# Mutating a minibinder against spermidine N1-acetyltransferase

The target is spermidine N1-acetyltransferase from Gammaproteobacteria.

Target sequence: MSYSEIESLIKAEQMRQKKSFIDTDDIDKYIFKIKSNAEFITHYTSGQCAGFIAFYCNEPTKKIAFITLVLLAPEFRGKGLASNLINYVIEHCKKNKFEKCSLEVRKDNLSAIKLYEKHGFKIKQDCDAKLLMSISF

Starting binder: NDEKRTFMNEEGTKIVIIERRGEFVTAILIVLDPDSDDPIELIKRYPASLGLDFESLADEFFGLL

The two are predicted to dock like this:
């Protein structure tokens, strides 16, 4: 089923980047948690999962969505697909009347910061190695 | 215990697949573009203990994208 492709992408990236991707000693525990709590939008290209965006949108009383992971398979990077995934979440939030969508991004990931700014995210908080960015609707 | 249901919207542009397996219910919305072979899928998992009605969940899912 579709979760297996998401899991494979996460595990492959963790093998490539180790703790620089996800700072954990137990990737299976991380995957179990994200599968239990997040919604996923995946994009397929020629029958292959090219990537996904994982986000929390589950609790109506919070009114804030949170993007927790954006991941493309390496061969699909640099083709605008990350922008498409971000747009799907933004439109989903607007349709479901969320007030805000937030994310955290590493300060040294300048390209991701620029991409989020292009989509209307603004820096809200500077926390050590990461920035909190949000878009309001 | 296991159960799998497939739903399609009237236009034939969206499919929802809902499967209960063990302790979890997994729902998948597939959005089909007749001009493209590249579908988009939205996936969410629920505790089976919630006892969700599959028809109602499918109707909700059709509206998510």
């Amino acid at each position: 089923m579709s979760y297996s492709e998401i899991e494979s992408l996460i595990k492959a990236e963790q093998m490539r980047q180790k703790k620089s991707f996800i700072d954990t000693d137990d990737i299976d525990k991380y995957i179990f948690k994200i599968k239990s709590n997040a919604e996923f939008i995946t994009h397929y290209t020629s029958g292959q999962c090219a990537g996904f965006i994982a986000f929390y949108c589950n609790e109506p009383t919070k009114k804030i969505a949170f993007i927790t992971l954006v991941l493309l398979a390496p061969e699909f990077r640099g083709k605008g697909l990350a922008s498409n995934l971000i747009n799907y979440v933004i439109e989903h939030c607007k349709k479901n009347k969320f007030e805000k969508c937030s994310l955290e991004v590493r300060k040294d990931n300048l390209s991701a910061i620029k991409l989020y700014e292009k989509h209307g995210f603004k820096i809200k908080q500077d926390c050590d190695a990461k920035l909190l960015m949000s878009i309001s609707f | 215990n296991d159960e799998k249901r497939t739903f399609m919207n009237e236009e034939g542009t969206k499919i929802v697949i809902i499967e209960r397996r063990g302790e979890f219910v997994t729902a998948i919305l597939i959005v089909l573009d007749p001009d493209s072979d590249d579908p988009i899928e939205l996936i969410k998992r629920y505790p089976a203990s919630l006892g969700l009605d599959f028809e109602s969940l499918a109707d909700e899912f059709f509206g998510l994208l």

All structures and outcomes here are computed predictions, not laboratory measurements.

## 1. Ile40→Tyr

The starting binder is the first lead. Its Ile40, on strand 4, rests against the target's Tyr88. On the matter of Ile40→Tyr, predicted binding suffers.

The tyrosine keeps that contact, reaches the target's Ile41, His43 and Leu85, and hydrogen-bonds to Asn84. Touching more residues need not mean fitting better: the ring may be too bulky for a site that suits a compact aliphatic group.

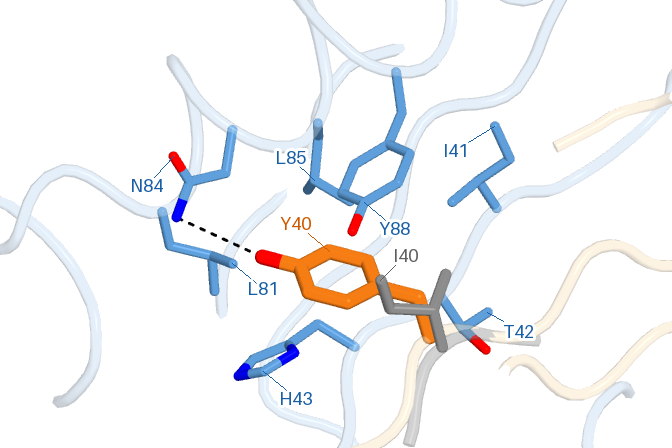
Ile40→Tyr near the target's Ile41, His43, Asn84, Leu85 and Tyr88, with the old side chain gray, the new one orange and target residues blue. The close-ups each come from a single predicted structure, whose polar contacts are dashed; the text counts only contacts that most of the models share.

## 2. Lys44→Gln

Binder Lys44, also on strand 4, lies against the target's Glu39 and forms a salt bridge with it. Here is the call for Lys44→Gln: predicted binding is sharply down.

The mutant cannot be placed on the target with confidence, so its contacts are unknown. Glutamine is polar but uncharged, which suggests that the ion pair helps fix the binder in position.

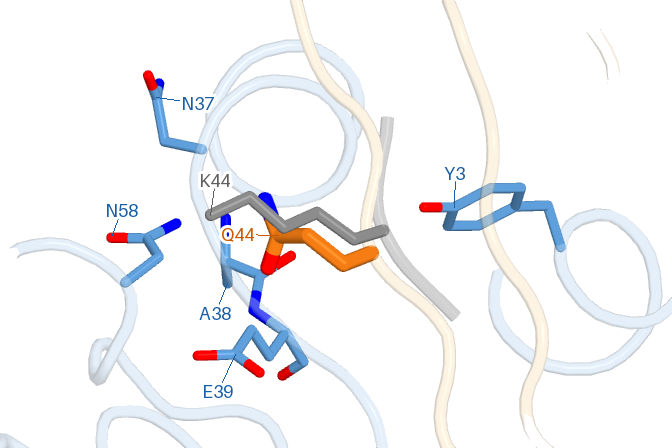
Lys44→Gln with the target's Tyr3, Asn37, Ala38, Glu39 and Asn58.

## 3. Phe24→Leu

On binder strand 3, Phe24 meets the target's Phe32. Changing it to leucine is predicted to destabilize the complex.

Leu24 finds no lasting partner, and binder Arg45 loses its backbone hydrogen bond with the target's Tyr3. Leucine is still hydrophobic, but probably lacks the reach and flat face needed to engage the target's ring.

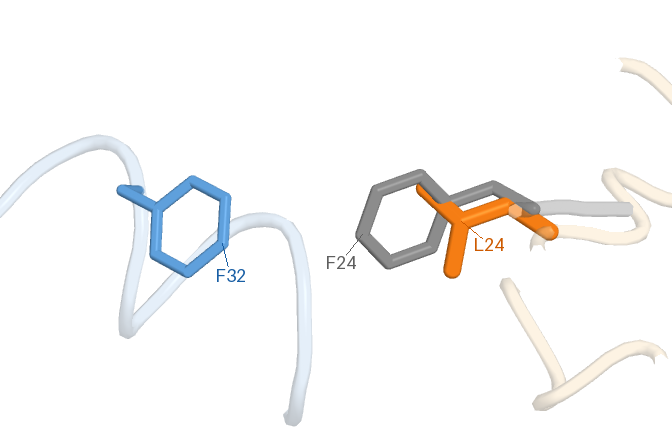
Phe24→Leu with the target's Phe32.

## 4. Leu42→Glu

Binder Leu42, on strand 4, makes a nonpolar contact with the target's Ile41. Should the binder carry Leu42→Glu, its affinity is expected to fall.

The glutamate has no consistent contact with the target, and the binder adopts a different pose. A charged group is costly to strip of water, and an isoleucine neighbour presumably offers little in return.

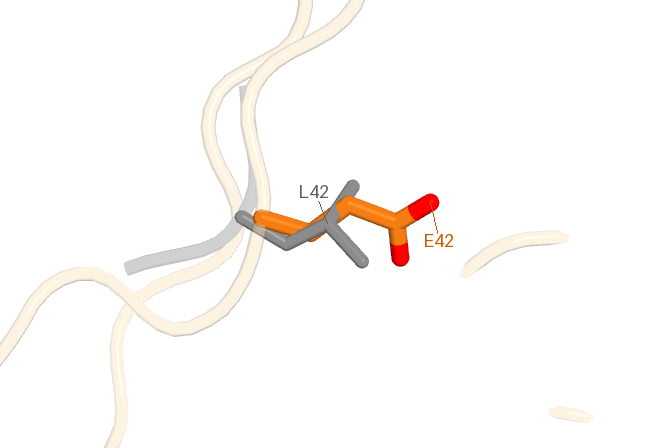
Leu42→Glu, with the earlier binder superimposed on the mutant's pose and no target residue near enough to draw.

## 5. Leu64→Lys

Leu64, in the binder's helix, leans on the target's His92 and shares a backbone hydrogen bond with it. The Leu64→Lys mutant shows a predicted gain in affinity and becomes the current lead.

Lys64 preserves both interactions and adds a salt bridge to the target's Glu39. Nearby, binder Ile43 trades contact with the target's Ser2 for Phe40. Lysine probably suits the site because its hydrocarbon stem can stand in for leucine while its charged tip reaches the acid.

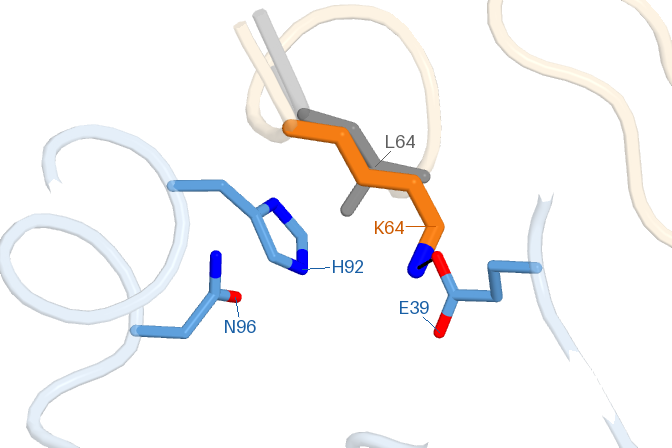
Leu64→Lys with the target's Glu39, His92 and Asn96.

## 6. Lys44→Met

In the current lead, binder Lys44 still pairs with the target's Glu39. The Lys44→Met form is predicted to grip the target far less tightly.

As with glutamine, no reliable binding arrangement emerges. Methionine approximates lysine's length and flexibility, so the two mutants together point to positive charge as the missing property. Lys64 apparently cannot compensate, although it pairs with the same glutamate in the lead.

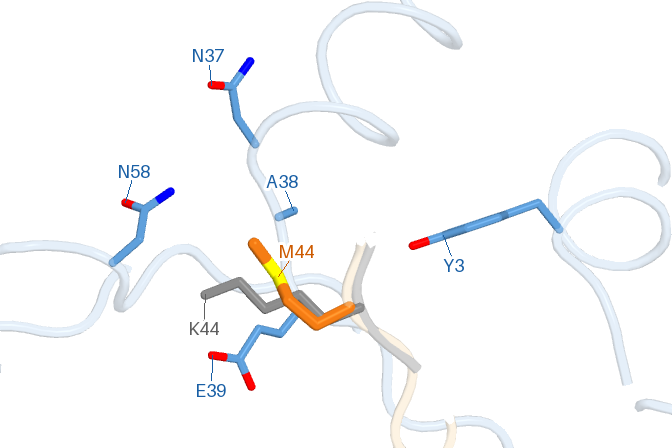
Lys44→Met with the target's Tyr3, Asn37, Ala38, Glu39 and Asn58.

## 7. Gly63→Lys

Gly63, in the binder's helix, only grazes the target's Lys95 and Asn96. With Gly63→Lys, predicted binding improves, and this mutant takes over as the current lead.

The lysine brushes those residues just as lightly, so contacts do not explain the gain. Lysine favors a helix more than glycine does and may steady this end of the binder.

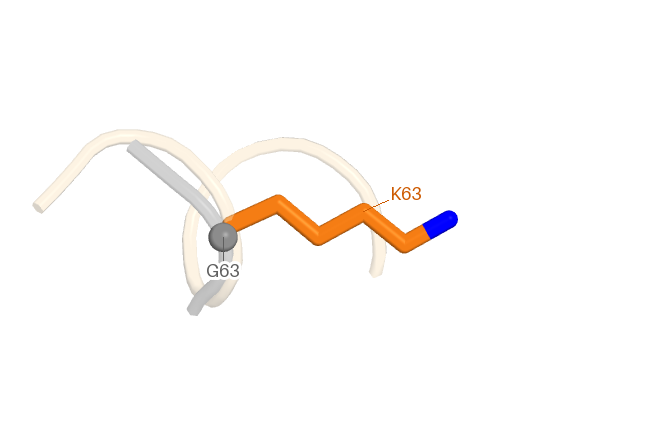
Gly63→Lys, with no target residue near enough to draw.

## 8. Ile40→Trp

This mutation puts tryptophan where binder Ile40 touches the target's Tyr88. The call is that predicted binding is steeply down.

The indole spreads across the target's Ile41, His43, Leu81, Asn84, Leu85 and Tyr88, and hydrogen-bonds to His43. Further along the strand, however, binder Arg45 loses its contact with the target's Lys35 and its hydrogen bond to Ser36. Both aromatic replacements fare worse than isoleucine, suggesting that bulk here disturbs how the strand sits.

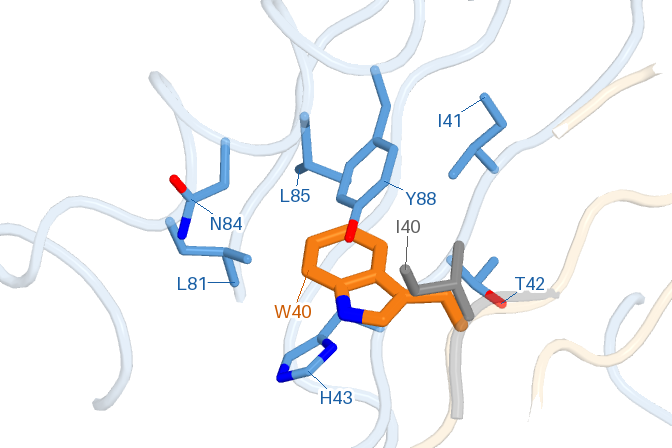
Ile40→Trp with the target's Ile41, His43, Leu81, Asn84, Leu85 and Tyr88.

## 9. Arg45→Leu

Binder Arg45, on strand 4, lies against the target's Tyr3 and Lys35, despite sharing the latter's charge. It also makes a backbone hydrogen bond with Tyr3 and a hydrogen bond to Ser36. The modelled outcome of Arg45→Leu is a greatly destabilized complex.

Leucine still touches Tyr3 and Lys35 but makes neither hydrogen bond. Binder Phe24 gains contact with the target's Lys35, while binder Thr26 and Ile43 part from Tyr3, and Ile43 also from Phe40. Arginine's polar bonds and the packing around it seem to outweigh any repulsion.

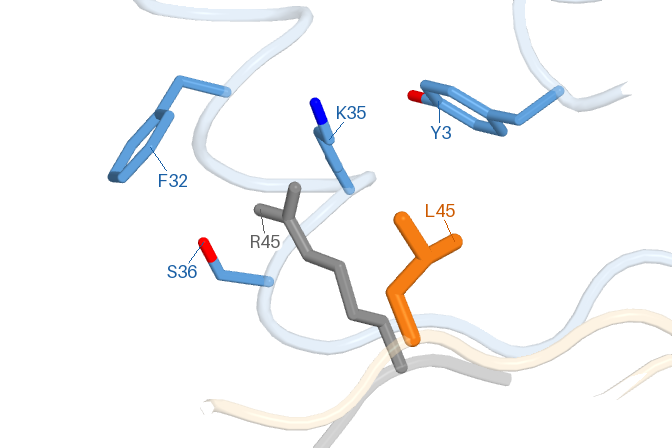
Arg45→Leu with the target's Tyr3, Phe32, Lys35 and Ser36.

## 10. Lys14→Gln

Lys14, on binder strand 2, sits near another positive charge, the target's Lys95. Should the binder carry glutamine instead, its predicted affinity drops.

Gln14 makes no persistent contact, and binder Ile43 slips away from the target's Phe40. Removing a like charge might be expected to help, and the local contacts leave the loss unexplained.

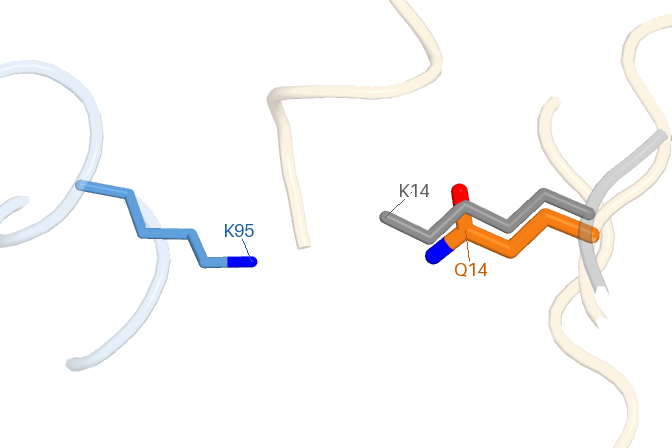
Lys14→Gln with the target's Lys95.

## 11. Glu19→Asp

Binder Glu19, on strand 2, has only a glancing contact with the target's Met1. Glu19→Asp brings a predicted loss of affinity.

Aspartate keeps the charge but is shorter and has no regular contact with the target. So faint an interaction hardly accounts for the result. Aspartate's poorer fit to β-strands may contribute.

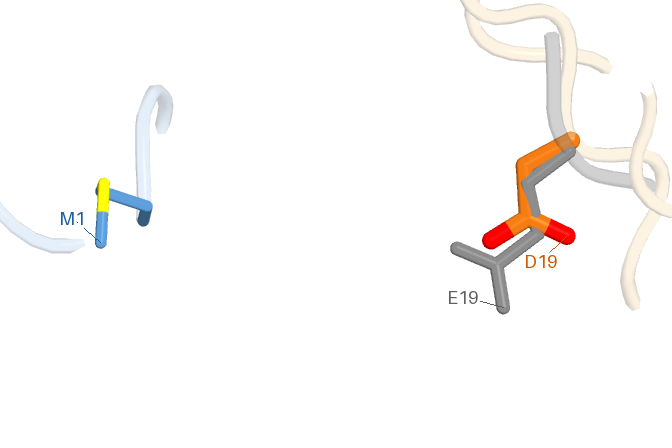
Glu19→Asp with the target's Met1.

## 12. Pro39→Arg

Binder Pro39, on strand 4, rests on the target's Tyr44. The Pro39→Arg form is predicted to hold the target more tightly, and it becomes the current lead.

Arg39 keeps that contact and pairs its backbone with that of Tyr44. Binder Asp37 now touches the target's Ser46, and Asp38 hydrogen-bonds to Thr45. Proline restricts the backbone and lacks an amide hydrogen, so replacing it may let this stretch align better with the target's strand. The starting design had a backbone bond here even with proline, however, and arginine's charge has no evident partner.

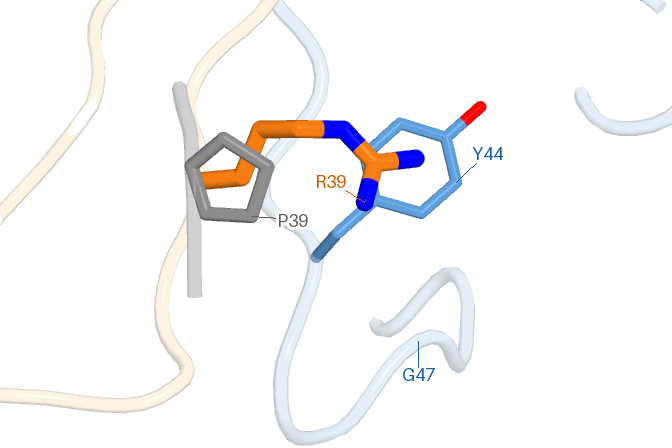
Pro39→Arg with the target's Tyr44 and Gly47.

## 13. Leu65→Thr

Leu65, the binder's last residue, has a backbone hydrogen bond with the target's Lys95. On the matter of Leu65→Thr, predicted binding suffers badly.

The bond survives, and binder Leu42 even gains contact with the target's Phe55, so the contacts offer no clear cause. The smaller, more polar threonine may shield the nearby nonpolar surface less well.

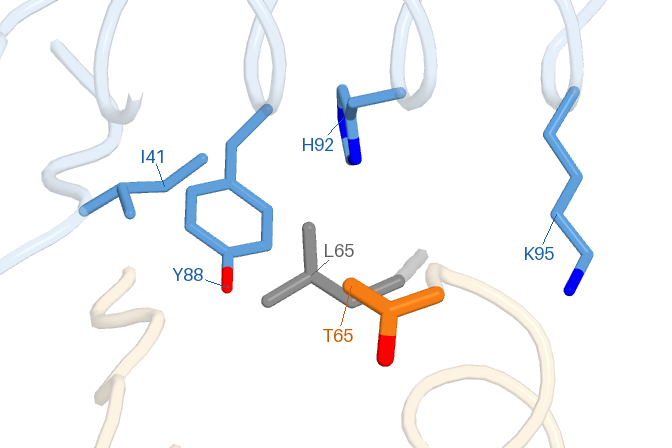
Leu65→Thr with the target's Ile41, Tyr88, His92 and Lys95.

## 14. Leu42→Lys

Here lysine replaces binder Leu42, the neighbour of the target's Ile41. The call for Leu42→Lys is that computed binding is far down.

Lys42 touches Ile41 and forms a salt bridge with the target's Glu39. Meanwhile, binder Ile43 loses the target's Phe40, and binder Lys14 is no longer near Lys95. With both charges disfavored, position 42 appears to need a nonpolar side chain. Glu39 already pairs with binder Lys44 and Lys64 in the lead, so another cation may add little.

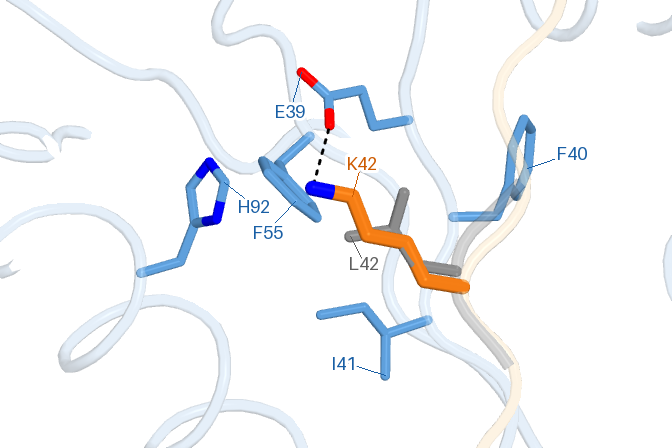
Leu42→Lys with the target's Glu39, Phe40, Ile41, Phe55 and His92.

## 15. Asp37→Glu

Asp37, in a binder loop, lies against the target's Ser46, and their backbones share a hydrogen bond. Asp37→Glu is predicted to leave the complex about as stable as before, so the current lead stays.

Glutamate retains the backbone bond and exchanges the packing contact for a further hydrogen bond to Ser46. The main chain likely does most of the work, leaving room for either acid.

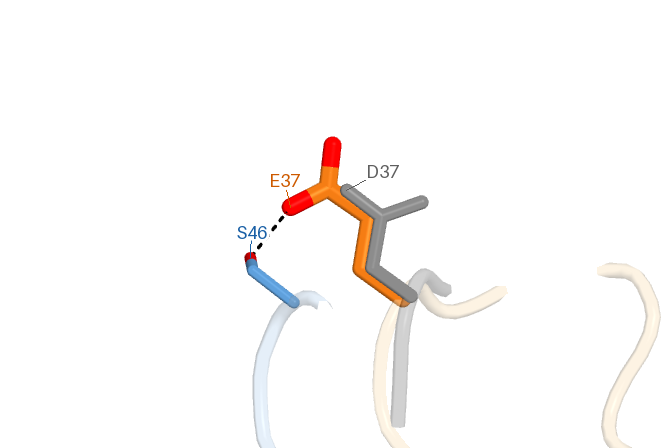
Asp37→Glu with the target's Ser46.

## 16. Glu41→Ala

Binder Glu41, on strand 4, pairs its backbone with the target's Thr42 and touches Tyr44. Should the binder carry Glu41→Ala, its affinity is expected to hold roughly steady, and the mutation is not kept.

Alanine maintains both interactions, with an additional backbone hydrogen bond to Thr42. Binder Ile30 gains contact with the target's Met1, while binder Asp37, Asp38 and Arg39 lose packing against Ser46, His43 and Tyr44, respectively. The carboxylate seems dispensable as long as the backbones stay paired.

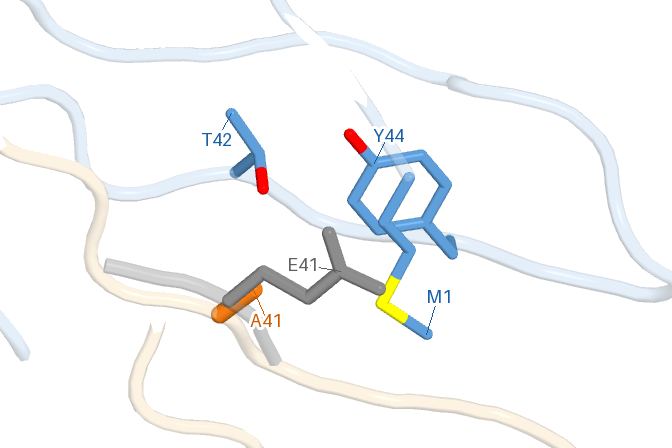
Glu41→Ala with the target's Met1, Thr42 and Tyr44.

## 17. Ile43→Val

Binder Ile43, on strand 4, nestles against the target's Ser2, Tyr3 and Phe40, and pairs its backbone with Phe40. Ile43→Val gives roughly equal predicted affinity, leaving the current lead in place.

Valine reproduces all these contacts. Both residues are β-branched, nonpolar and well suited to strands, so isoleucine's extra carbon probably contributes little.

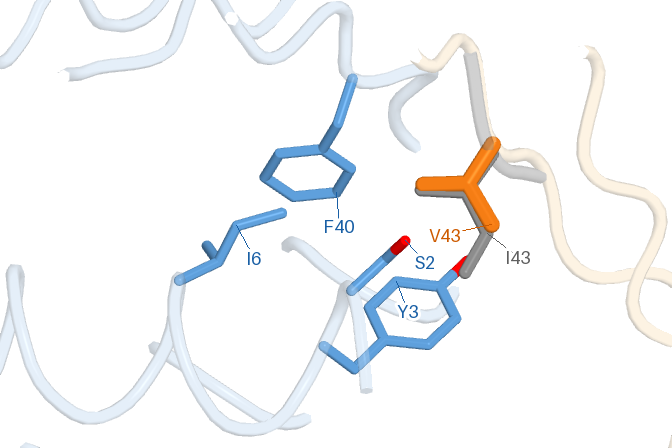
Ile43→Val with the target's Ser2, Tyr3, Ile6 and Phe40.

## 18. Asp38→Tyr

Binder Asp38, on strand 4, touches the target's His43 and hydrogen-bonds to Thr45. The Asp38→Tyr form is predicted to grip the target much less tightly.

Its position on the target is too uncertain to assign contacts. A large neutral ring may be unable to reproduce aspartate's short polar link, though size and charge cannot be separated here.

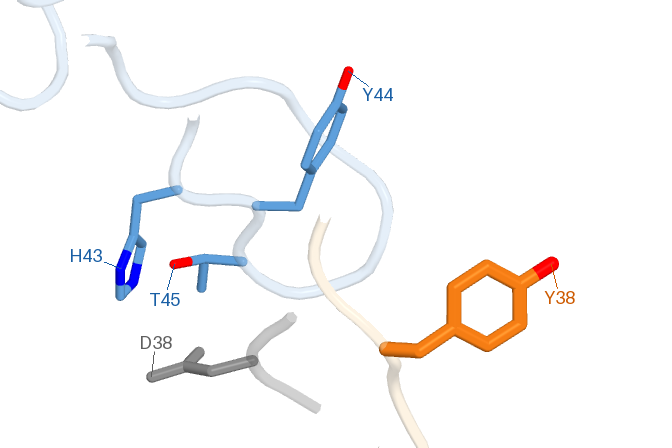
Asp38→Tyr, superimposed on the earlier design's pose, with the target's His43, Tyr44 and Thr45.

## The resulting binder

The best design carries Pro39→Arg + Gly63→Lys + Leu64→Lys. It is predicted to bind far better than the starting binder, and its interface is modelled with confidence.

Final binder: NDEKRTFMNEEGTKIVIIERRGEFVTAILIVLDPDSDDRIELIKRYPASLGLDFESLADEFFKKL

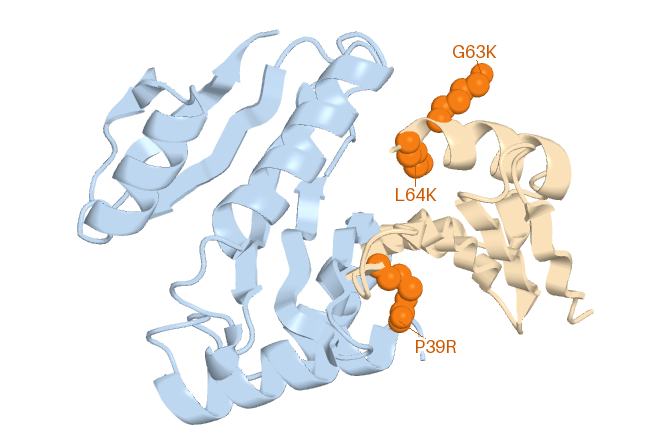
The whole final complex, with the target pale blue, the binder pale orange and the side chains that differ from the start as orange spheres.

## What this target wants from a binder

The predictions favor a binder that extends the target's β-sheet, with binder positions 37, 39, 41 and 43 pairing backbones with the target's Ser46, Tyr44, Thr42 and Phe40. Side chains at these positions have some freedom: Asp or Glu at 37, Glu or Ala at 41, and Ile or Val at 43. Arginine is preferred to proline at 39.

The intervening binder positions are more demanding. The models favor aspartate at 38 for the target's Thr45, compact isoleucine at 40 against Tyr88, nonpolar leucine at 42 against Ile41, and a positive lysine at 44 for Glu39. Just beyond, Arg45 supplies hydrogen bonds to the target's Tyr3 and Ser36.

At the binder's C-terminus, the predictions favor Lys63, a Lys64 that spans the target's His92 and Glu39, and Leu65. Phe24, Lys14 and Glu19 are also worth retaining, although none shows a close, steady contact in the final model.

The changes to avoid, by these predictions, are aromatic bulk at binder positions 38 and 40, either charge at 42, loss of the charge at 44, leucine at 45 and threonine at 65. Extra contacts or a relieved repulsion do not by themselves bring a predicted gain, particularly when packing elsewhere along the strand is lost.